Antibody substitutions at the surface of a SnoaL-like protein

The target is a SnoaL-like domain-containing protein from Devosiaceae, and the sequence used may be a single domain of it. The site consists largely of helices and loops near its N-terminus, together with a strand residue from near its C-terminus.

Target sequence: MTQLIDVVRAYFRGIEQGDLNAVLDCYWDDAVQIEWPNRLKAKGDRRGIAQLAADFGKGRALLSRQSYEVERFAETANYVVVEVLWRGSLAMPVGKLAAGNEMVAHSSIAFDFRDGRITSQRNYDCFEEF

The binder is an antibody Fv, with residues numbered sequentially along each chain.

Starting design: VH: EVQLVQSGAEVKKPGESLRISCKGSGYTFTGHGITWVRQMPGKGLEWMGRIQPKVGLINYSPSFQGHVTISADKSISTAYLQWSSLKASDTAMYYCARIEDPARLGLAYWGQGTLVTVSS VL: DIQMTQSPSSLSASVGDRVTITCRASQSVSKYLNWYQQKPGKAPKLLIYAASSLQSGVPSRFSGSGSGTDFTLTISSLQPEDFATYYCQQSLTTELWTFGQGTKVEIK

Backbone model:
Amino acid sequence: MTQLIDVVRAYFRGIEQGDLNAVLDCYWDDAVQIEWPNRLKAKGDRRGIAQLAADFGKGRALLSRQSYEVERFAETANYVVVEVLWRGSLAMPVGKLAAGNEMVAHSSIAFDFRDGRITSQRNYDCFEEF
Amino acid sequence: EVQLVQSGAEVKKPGESLRISCKGSGYTFTGHGITWVRQMPGKGLEWMGRIQPKVGLINYSPSFQGHVTISADKSISTAYLQWSSLKASDTAMYYCARIEDPARLGLAYWGQGTLVTVSS
Amino acid sequence: DIQMTQSPSSLSASVGDRVTITCRASQSVSKYLNWYQQKPGKAPKLLIYAASSLQSGVPSRFSGSGSGTDFTLTISSLQPEDFATYYCQQSLTTELWTFGQGTKVEIK
Repeated sequence: MTQLIDVVRAYFRGIEQGDLNAVLDCYWDDAVQIEWPNRLKAKGDRRGIAQLAADFGKGRALLSRQSYEVERFAETANYVVVEVLWRGSLAMPVGKLAAGNEMVAHSSIAFDFRDGRITSQRNYDCFEEF
Repeated sequence: EVQLVQSGAEVKKPGESLRISCKGSGYTFTGHGITWVRQMPGKGLEWMGRIQPKVGLINYSPSFQGHVTISADKSISTAYLQWSSLKASDTAMYYCARIEDPARLGLAYWGQGTLVTVSS
Repeated sequence: DIQMTQSPSSLSASVGDRVTITCRASQSVSKYLNWYQQKPGKAPKLLIYAASSLQSGVPSRFSGSGSGTDFTLTISSLQPEDFATYYCQQSLTTELWTFGQGTKVEIK
């Protein structure tokens, strides 16, 4: 009954609302998130669930709000890839942007699933200049 | 088959401690949150809080914050509800329920309930 | 804090009647509203999730409607086994859920 894209939308809503439980509900406990190298994180990052939970507050300290606009997606039996427009309002200066300015990324995010929960996630984040 | 089996009824005195349990079976325990619901005699349902077993993250209803402790042991697929010092007003039926999927958060599977009676 | 108010608090109806129960939220909960049935001595049973989606195994005489602040549970043709108390519950965020106070349905 629940489509995998609906789990992905619940994931984004959890992040937008700062709702850690909602975010963690989308994952299995053995899941891995990979952020490939990008302008904000030059070395990228690789995190399991415990690290995601521990790091959740850092993202909230950087941003006063954020939003994901799903522009398109493709879904198969156990895989979803989304193209999103990400906007973040900064709570502190980053690069050339002041606090209160908007940071923008054009992202592709790939999710693998098992039984309706994420097992692997790979983020490809193309930030506009900052 | 998904089942939630709760520990048996308890008769306690004010000031005593108590921990009741909710054991999940027939599903991957860490794939679903567990919530606790109180029902006082003749009264409606009250949401107490929830736990995410993956990392033990908890949300409490403001009405229960500081009055109970919710926990889980994922190695034995069990969630717990605990009082350090019971009051007569804690006399109630206590249900656990499994949170279904992240897109809807409904409570489709419930334990049978644990009756807690606190009297002097 | 989101308060959920059900109306009526109780009602009596005959077998075959159409029964309507309402639930009002103090602020918008979008579509994130669930309905439960509880019979005496039993755990609650999920009937409707996401305002209007029928839970598996629930008879089609039950339906839910609404969004935002105003929601309705309808029993199209009341059956003897529908004697119970019905609860709405908002699930807008995972951080705080609330139940309505309940509606008791008595069959005459």

All structures and outcomes described here come from computation, and none has been measured. Each trial modifies the working design, meaning the best so far, and is compared with it.

Trial 1. Heavy-chain K54F and A103I are introduced together. In CDR-H2, K54 hydrogen-bonds to the backbone of target L24 and Y27 and rests against Y27, W28 and D29; in CDR-H3, A103 lies against target D6. The model suggests that the pair leaves affinity far lower than before, and it is discarded. No reliable binding geometry emerges. Phenylalanine cannot supply the lysine's hydrogen bonds, and isoleucine may crowd D6, so either could be responsible.

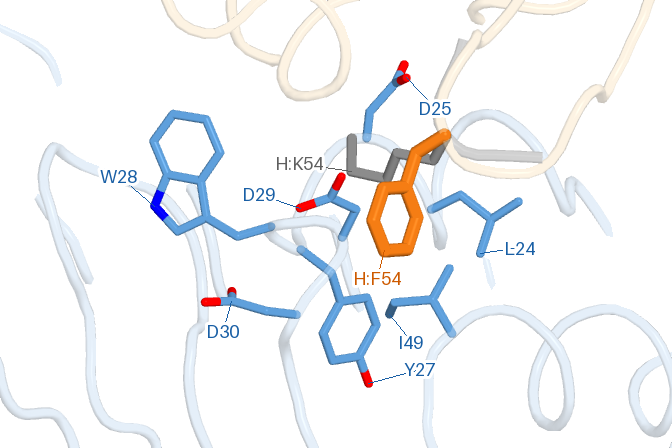
Heavy-chain K54F overlaid on the earlier pose near target L24, Y27, W28 and D29, with the old side chain gray, the new one orange and target residues blue. Throughout, dashed lines are the polar contacts of just the one model drawn; only those that persist from model to model count as bonds in the text.

Trial 2. The substitutions are heavy-chain G31V and R104H. The backbone of G31, in CDR-H1, hydrogen-bonds to target R117, while R104, in CDR-H3, has no persistent partner. With both installed, the binder is predicted to be superior, and it becomes the working design. V31 trades the hydrogen bond for packing against target W28 and R117, H104 grazes target T2, and light-chain T94 loses its bond to the backbone of target A22. Added packing or removal of an unpaired charge could explain the gain.

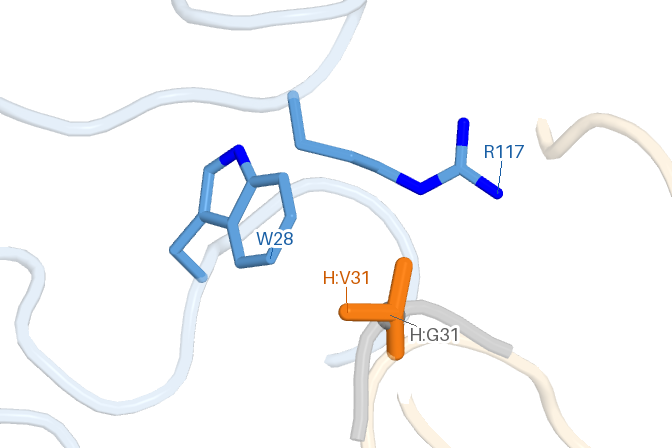
Heavy-chain G31V beside target W28 and R117.

Trial 3. Heavy-chain V31G reverses the valine lying against target W28 and R117, and H104N replaces the histidine grazing target T2. Following these substitutions, the modelled complex shows impaired binding, so V31 and H104 stay. G31 recovers its backbone bond to R117, and N104 finds no lasting contact. The cost may lie in losing the valine's packing, the histidine, or both.

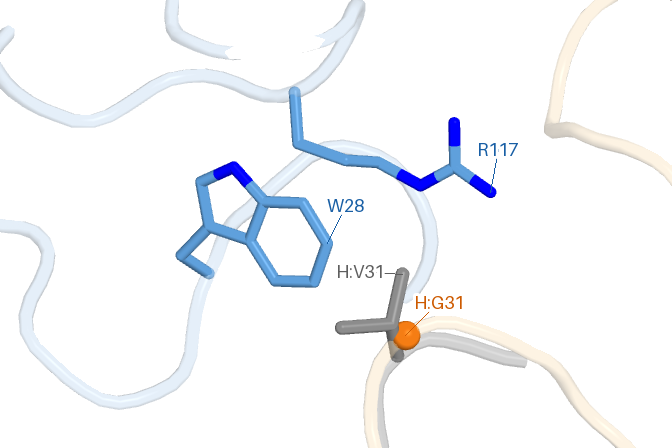
Heavy-chain V31G beside target W28 and R117.

Trial 4. Heavy-chain I58Y and H104F alter residues that only brush the target, I58 of CDR-H2 at N21 and H104 at T2. After these substitutions, predicted affinity is lower, and neither is kept. Y58 remains marginal, F104 settles against target D6, and heavy-chain A103 gains a backbone hydrogen bond to target R13. The added contacts do not explain the decline, although a nonpolar ring may be a poor neighbour for an aspartate.

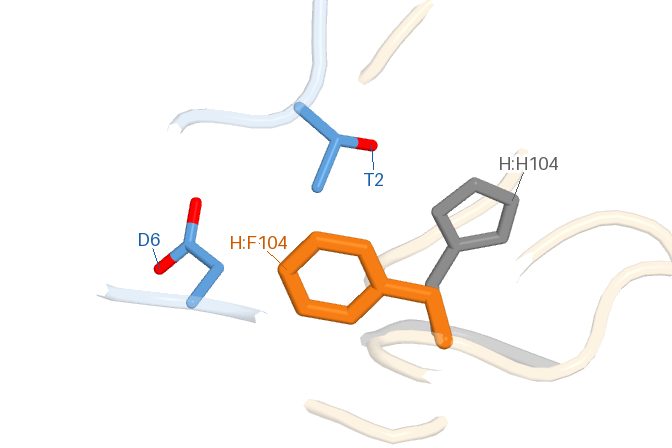
Heavy-chain H104F near target T2 and D6.

Trial 5. Light-chain Y49G is combined with light-chain L92I. The framework residue Y49 just reaches target M1, and the backbone of L92, in CDR-L3, hydrogen-bonds to target R13. The model suggests that affinity ends up lower than before, and the working design stands. G49 is out of contact, and the backbone of I92 bonds to target Q17 instead. A β-branched residue may shift the loop, or losing the tyrosine may weaken the framework's support for neighbouring loops.

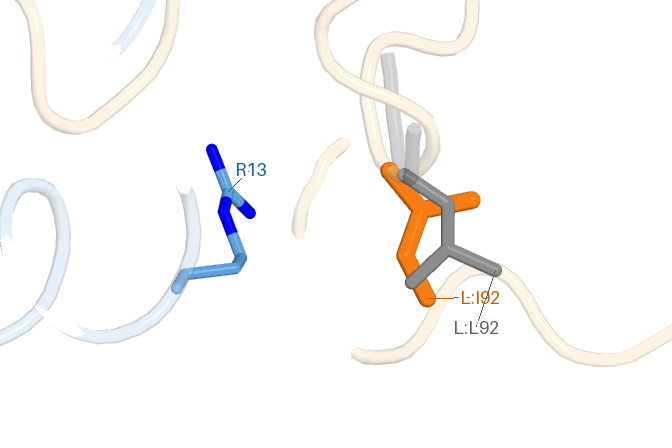
Light-chain L92I beside target R13.

Trial 6. Heavy-chain L57E is paired with light-chain T93L. L57, in CDR-H2, lies against target L20 and N21, and T93, in CDR-L3, lightly contacts target Q17. With these installed, the binder is expected to be far inferior, and the pair is dropped. The model cannot place it with confidence. Pressing a carboxylate against L20 is plausibly costly, though the bulkier residue at light-chain 93 may also contribute.

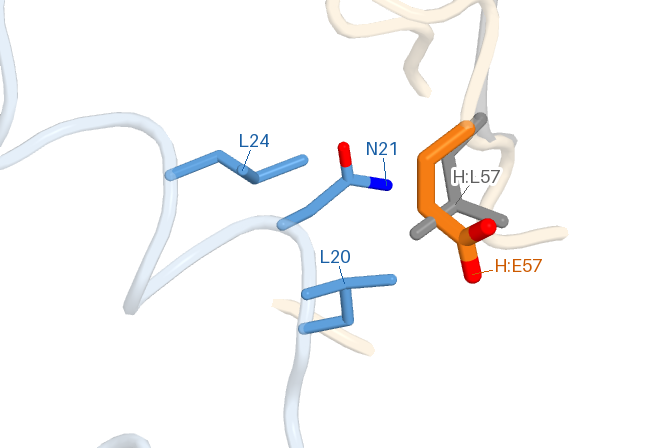
Heavy-chain L57E near target L20, N21 and L24.

Trial 7. Heavy-chain N59I and D101T each replace a hydrogen-bonding residue: N59 of CDR-H2 bonds to target N21, and D101 of CDR-H3 bonds to and rests against target T2. Following the substitutions, the complex shows essentially unchanged predicted binding, and they are not adopted. I59 lies against N21, while T101 skims target T2, V7 and R117. Heavy-chain A103 reaches target V7, light-chain Y49 bonds to the backbone of target M1, and heavy-chain K54 leaves target W28. The new contacts may offset the lost ones.

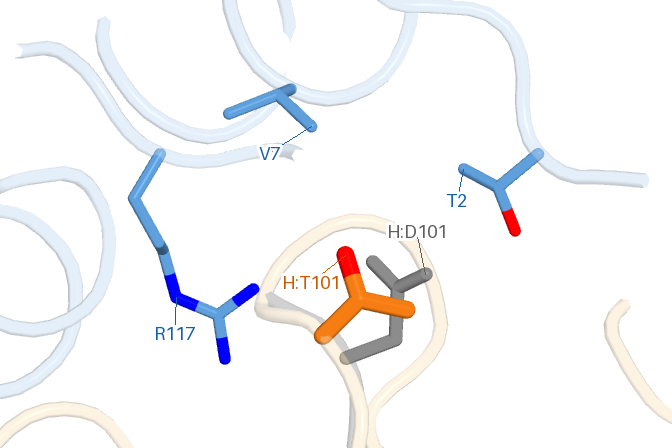
Heavy-chain D101T near target T2, V7 and R117.

Trial 8. Heavy-chain V31N accompanies heavy-chain K54H. V31 sits against target W28 and R117; K54 bonds to the backbone of target L24 and Y27 and contacts L24, W28 and D29. After these substitutions, computed affinity is far lower, and both are rejected. No dependable pose is found. Histidine is shorter than lysine and mostly neutral, so it probably cannot serve the same backbone carbonyls, but the polar residue at 31 could share the blame.

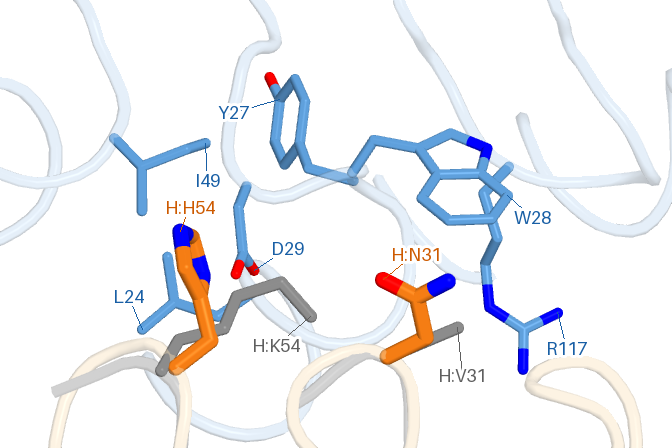
Heavy-chain K54H and V31N overlaid on the earlier pose near target L24, Y27, W28, D29 and R117.

Trial 9. Light-chain Y32E replaces a CDR-L1 ring lying against target R13, and light-chain T93S trims the residue grazing target Q17. The model suggests that the pair leaves affinity far lower, and it is set aside. E32 forms a salt bridge with R13, and S93 brushes target D19. Meanwhile, heavy-chain R50 switches its salt bridge from target D25 to D19, and light-chain T94 leaves target A22. The interface appears to shift, and an exposed ion pair may be poor compensation for a ring against arginine.

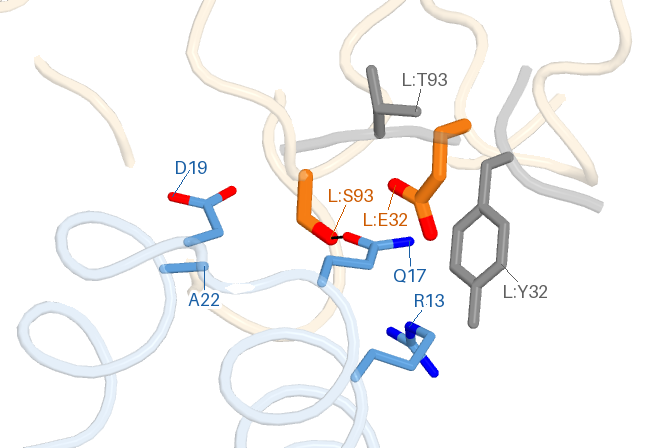
Light-chain T93S and Y32E near target R13, Q17, D19 and A22.

Trial 10. Heavy-chain K54M and light-chain L92D change the residues bonded, respectively, to the backbone of target L24 and Y27 and to target R13. With both installed, the binder is predicted to be far inferior, and neither is retained. Its position on the target is unresolved. Methionine approximates lysine's length but lacks its ammonium group. Together with the phenylalanine and histidine variants, this points to a need for a long, charged donor, although each came with a second substitution.

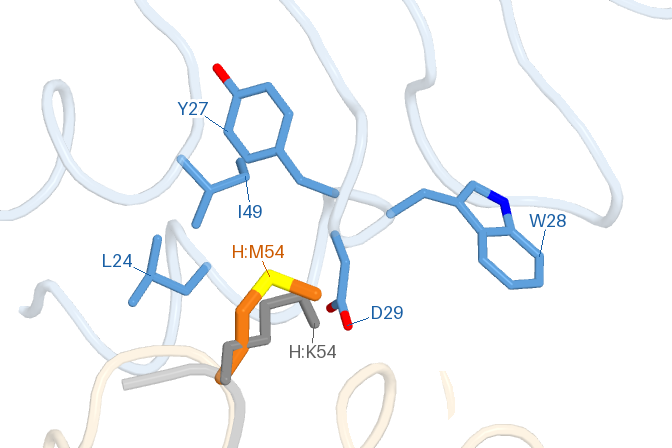
Heavy-chain K54M overlaid on the earlier pose near target L24, Y27, W28 and D29.

Trial 11. Light-chain T94Y is made alone. This CDR-L3 threonine hydrogen-bonds to target D19 and fits against D19 and A22. Following the substitution, the modelled complex shows severely impaired binding, so threonine stays. Y94 contacts target D19, N21 and A22, but the hydrogen bond is gone. The ring is probably too large for this spot and carries its hydroxyl too far out to replace the threonine's.

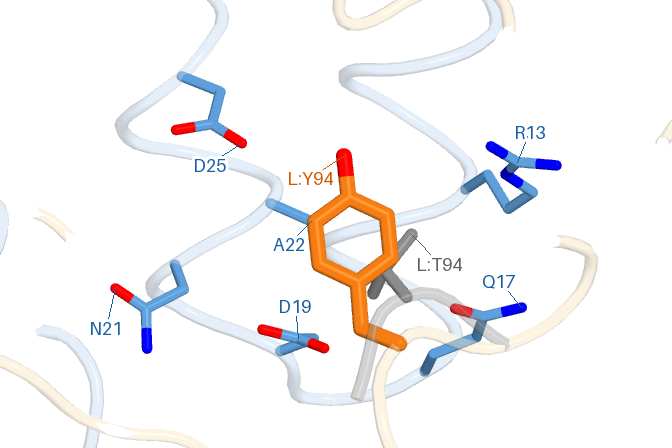
Light-chain T94Y near target D19, N21 and A22.

Trial 12. Heavy-chain H32Y, also made alone, replaces a CDR-H1 histidine that hydrogen-bonds to target R117. After the substitution, predicted affinity is higher, and the variant becomes the working design. Y32 keeps a hydrogen bond to R117 and also lies against it. Heavy-chain R50 gains a bond to target N21, while heavy-chain K54 loses contact with target W28 and heavy-chain E100 loses its backbone bond to R117. Tyrosine likely suits the arginine by offering both a polar group and a broader aromatic face.

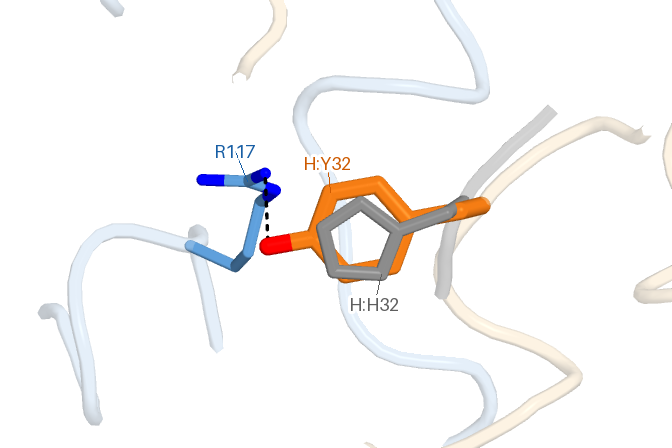
Heavy-chain H32Y beside target R117.

Trial 13. Heavy-chain I58A is combined with light-chain E95P. I58 now has no regular target contact, and E95, in CDR-L3, lies at the fringe of target G18 and D19. The model suggests that affinity stays about where it was, and the working design is unchanged. Neither new residue engages the target, and light-chain T94 loses contact with target A22. Both positions may be peripheral, or removing a negative charge near D19 may balance a loss elsewhere.

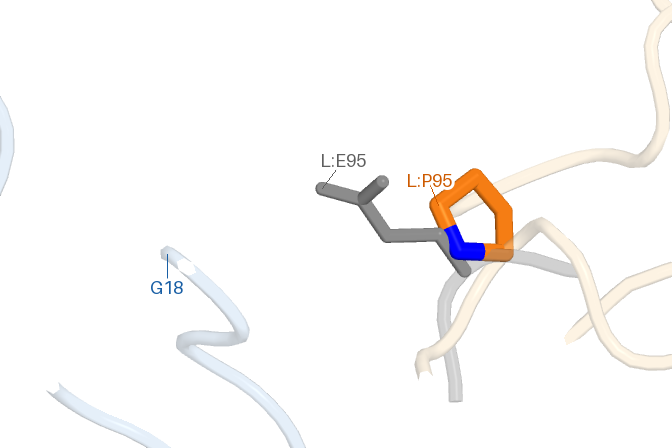
Light-chain E95P near target G18.

Trial 14. Heavy-chain R50F replaces the CDR-H2 arginine that forms a salt bridge with target D25 and a hydrogen bond with target N21. With it installed, the binder is expected to be far inferior, and arginine is retained. The model finds no convincing docking arrangement. Phenylalanine can make neither interaction, and since it is the only change, R50 appears to be an anchor.

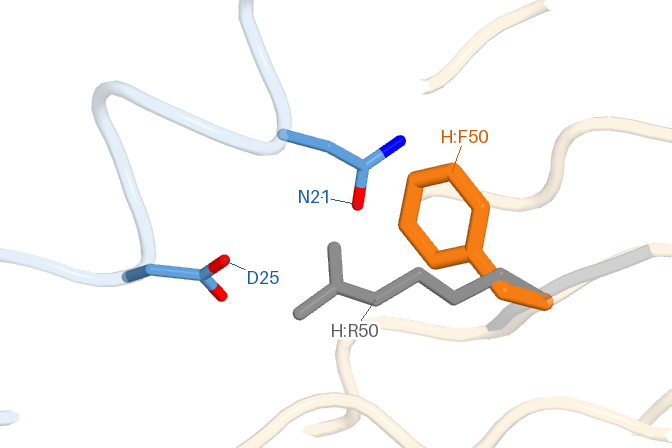
Heavy-chain R50F overlaid on the earlier pose beside target N21 and D25.

Trial 15. Heavy-chain V31G removes the valine against target W28 and R117, and light-chain E95P replaces the glutamate bordering target G18 and D19. Following these substitutions, the complex shows improved predicted binding, and both are kept. G31 regains its backbone bond to R117, and P95 makes no lasting contact. Heavy-chain V55 now meets target I49, while heavy-chain K54 loses packing with target L24 and light-chain T94 with target D19 and A22. Each substitution appeared earlier in a pair that brought no gain, so context seems to matter. Glycine may do well alongside heavy-chain Y32 and H104, and proline may stiffen CDR-L3 while removing a charge near D19, but neither effect is isolated.

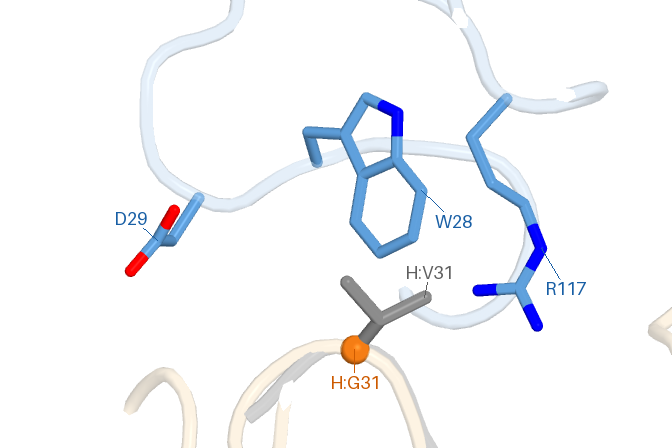
Heavy-chain V31G near target W28, D29 and R117.

The design from trial 15 is the best overall, with a confidently modelled interface and far better predicted binding than the start. Its net substitutions are heavy-chain H32Y and R104H and light-chain E95P.

Final design: VH: EVQLVQSGAEVKKPGESLRISCKGSGYTFTGYGITWVRQMPGKGLEWMGRIQPKVGLINYSPSFQGHVTISADKSISTAYLQWSSLKASDTAMYYCARIEDPAHLGLAYWGQGTLVTVSS VL: DIQMTQSPSSLSASVGDRVTITCRASQSVSKYLNWYQQKPGKAPKLLIYAASSLQSGVPSRFSGSGSGTDFTLTISSLQPEDFATYYCQQSLTTPLWTFGQGTKVEIK

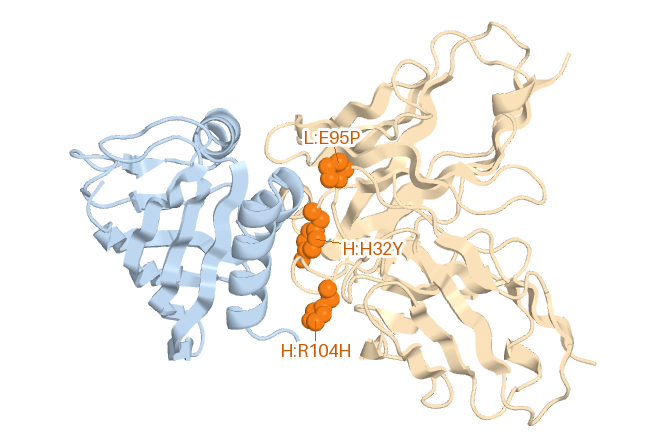
The final complex, with the target pale blue, the binder pale orange and side chains that differ from the start as orange spheres.

For this target, the predictions favor long, positively charged donors in CDR-H2: heavy-chain R50 for target D25 and N21 and, on less direct evidence, heavy-chain K54 for the backbone of target L24 and Y27. They favor tyrosine against the target's arginines, with heavy-chain Y32 at R117 and, less certainly, light-chain Y32 at R13. A small polar residue, threonine, suits light-chain 94 beside target D19, and a nonpolar leucine appears to suit heavy-chain 57 beside target L20. Heavy-chain 31 accepts glycine or valine according to context, and the leading designs all carry histidine at heavy-chain 104.

The predictions argue against replacing heavy-chain R50 or K54 with neutral residues, placing a bulky ring at light-chain 94, and probably introducing acids at heavy-chain 57 or light-chain 32. An added contact or salt bridge is no assurance of better predicted binding, particularly when the established polar contacts are disturbed.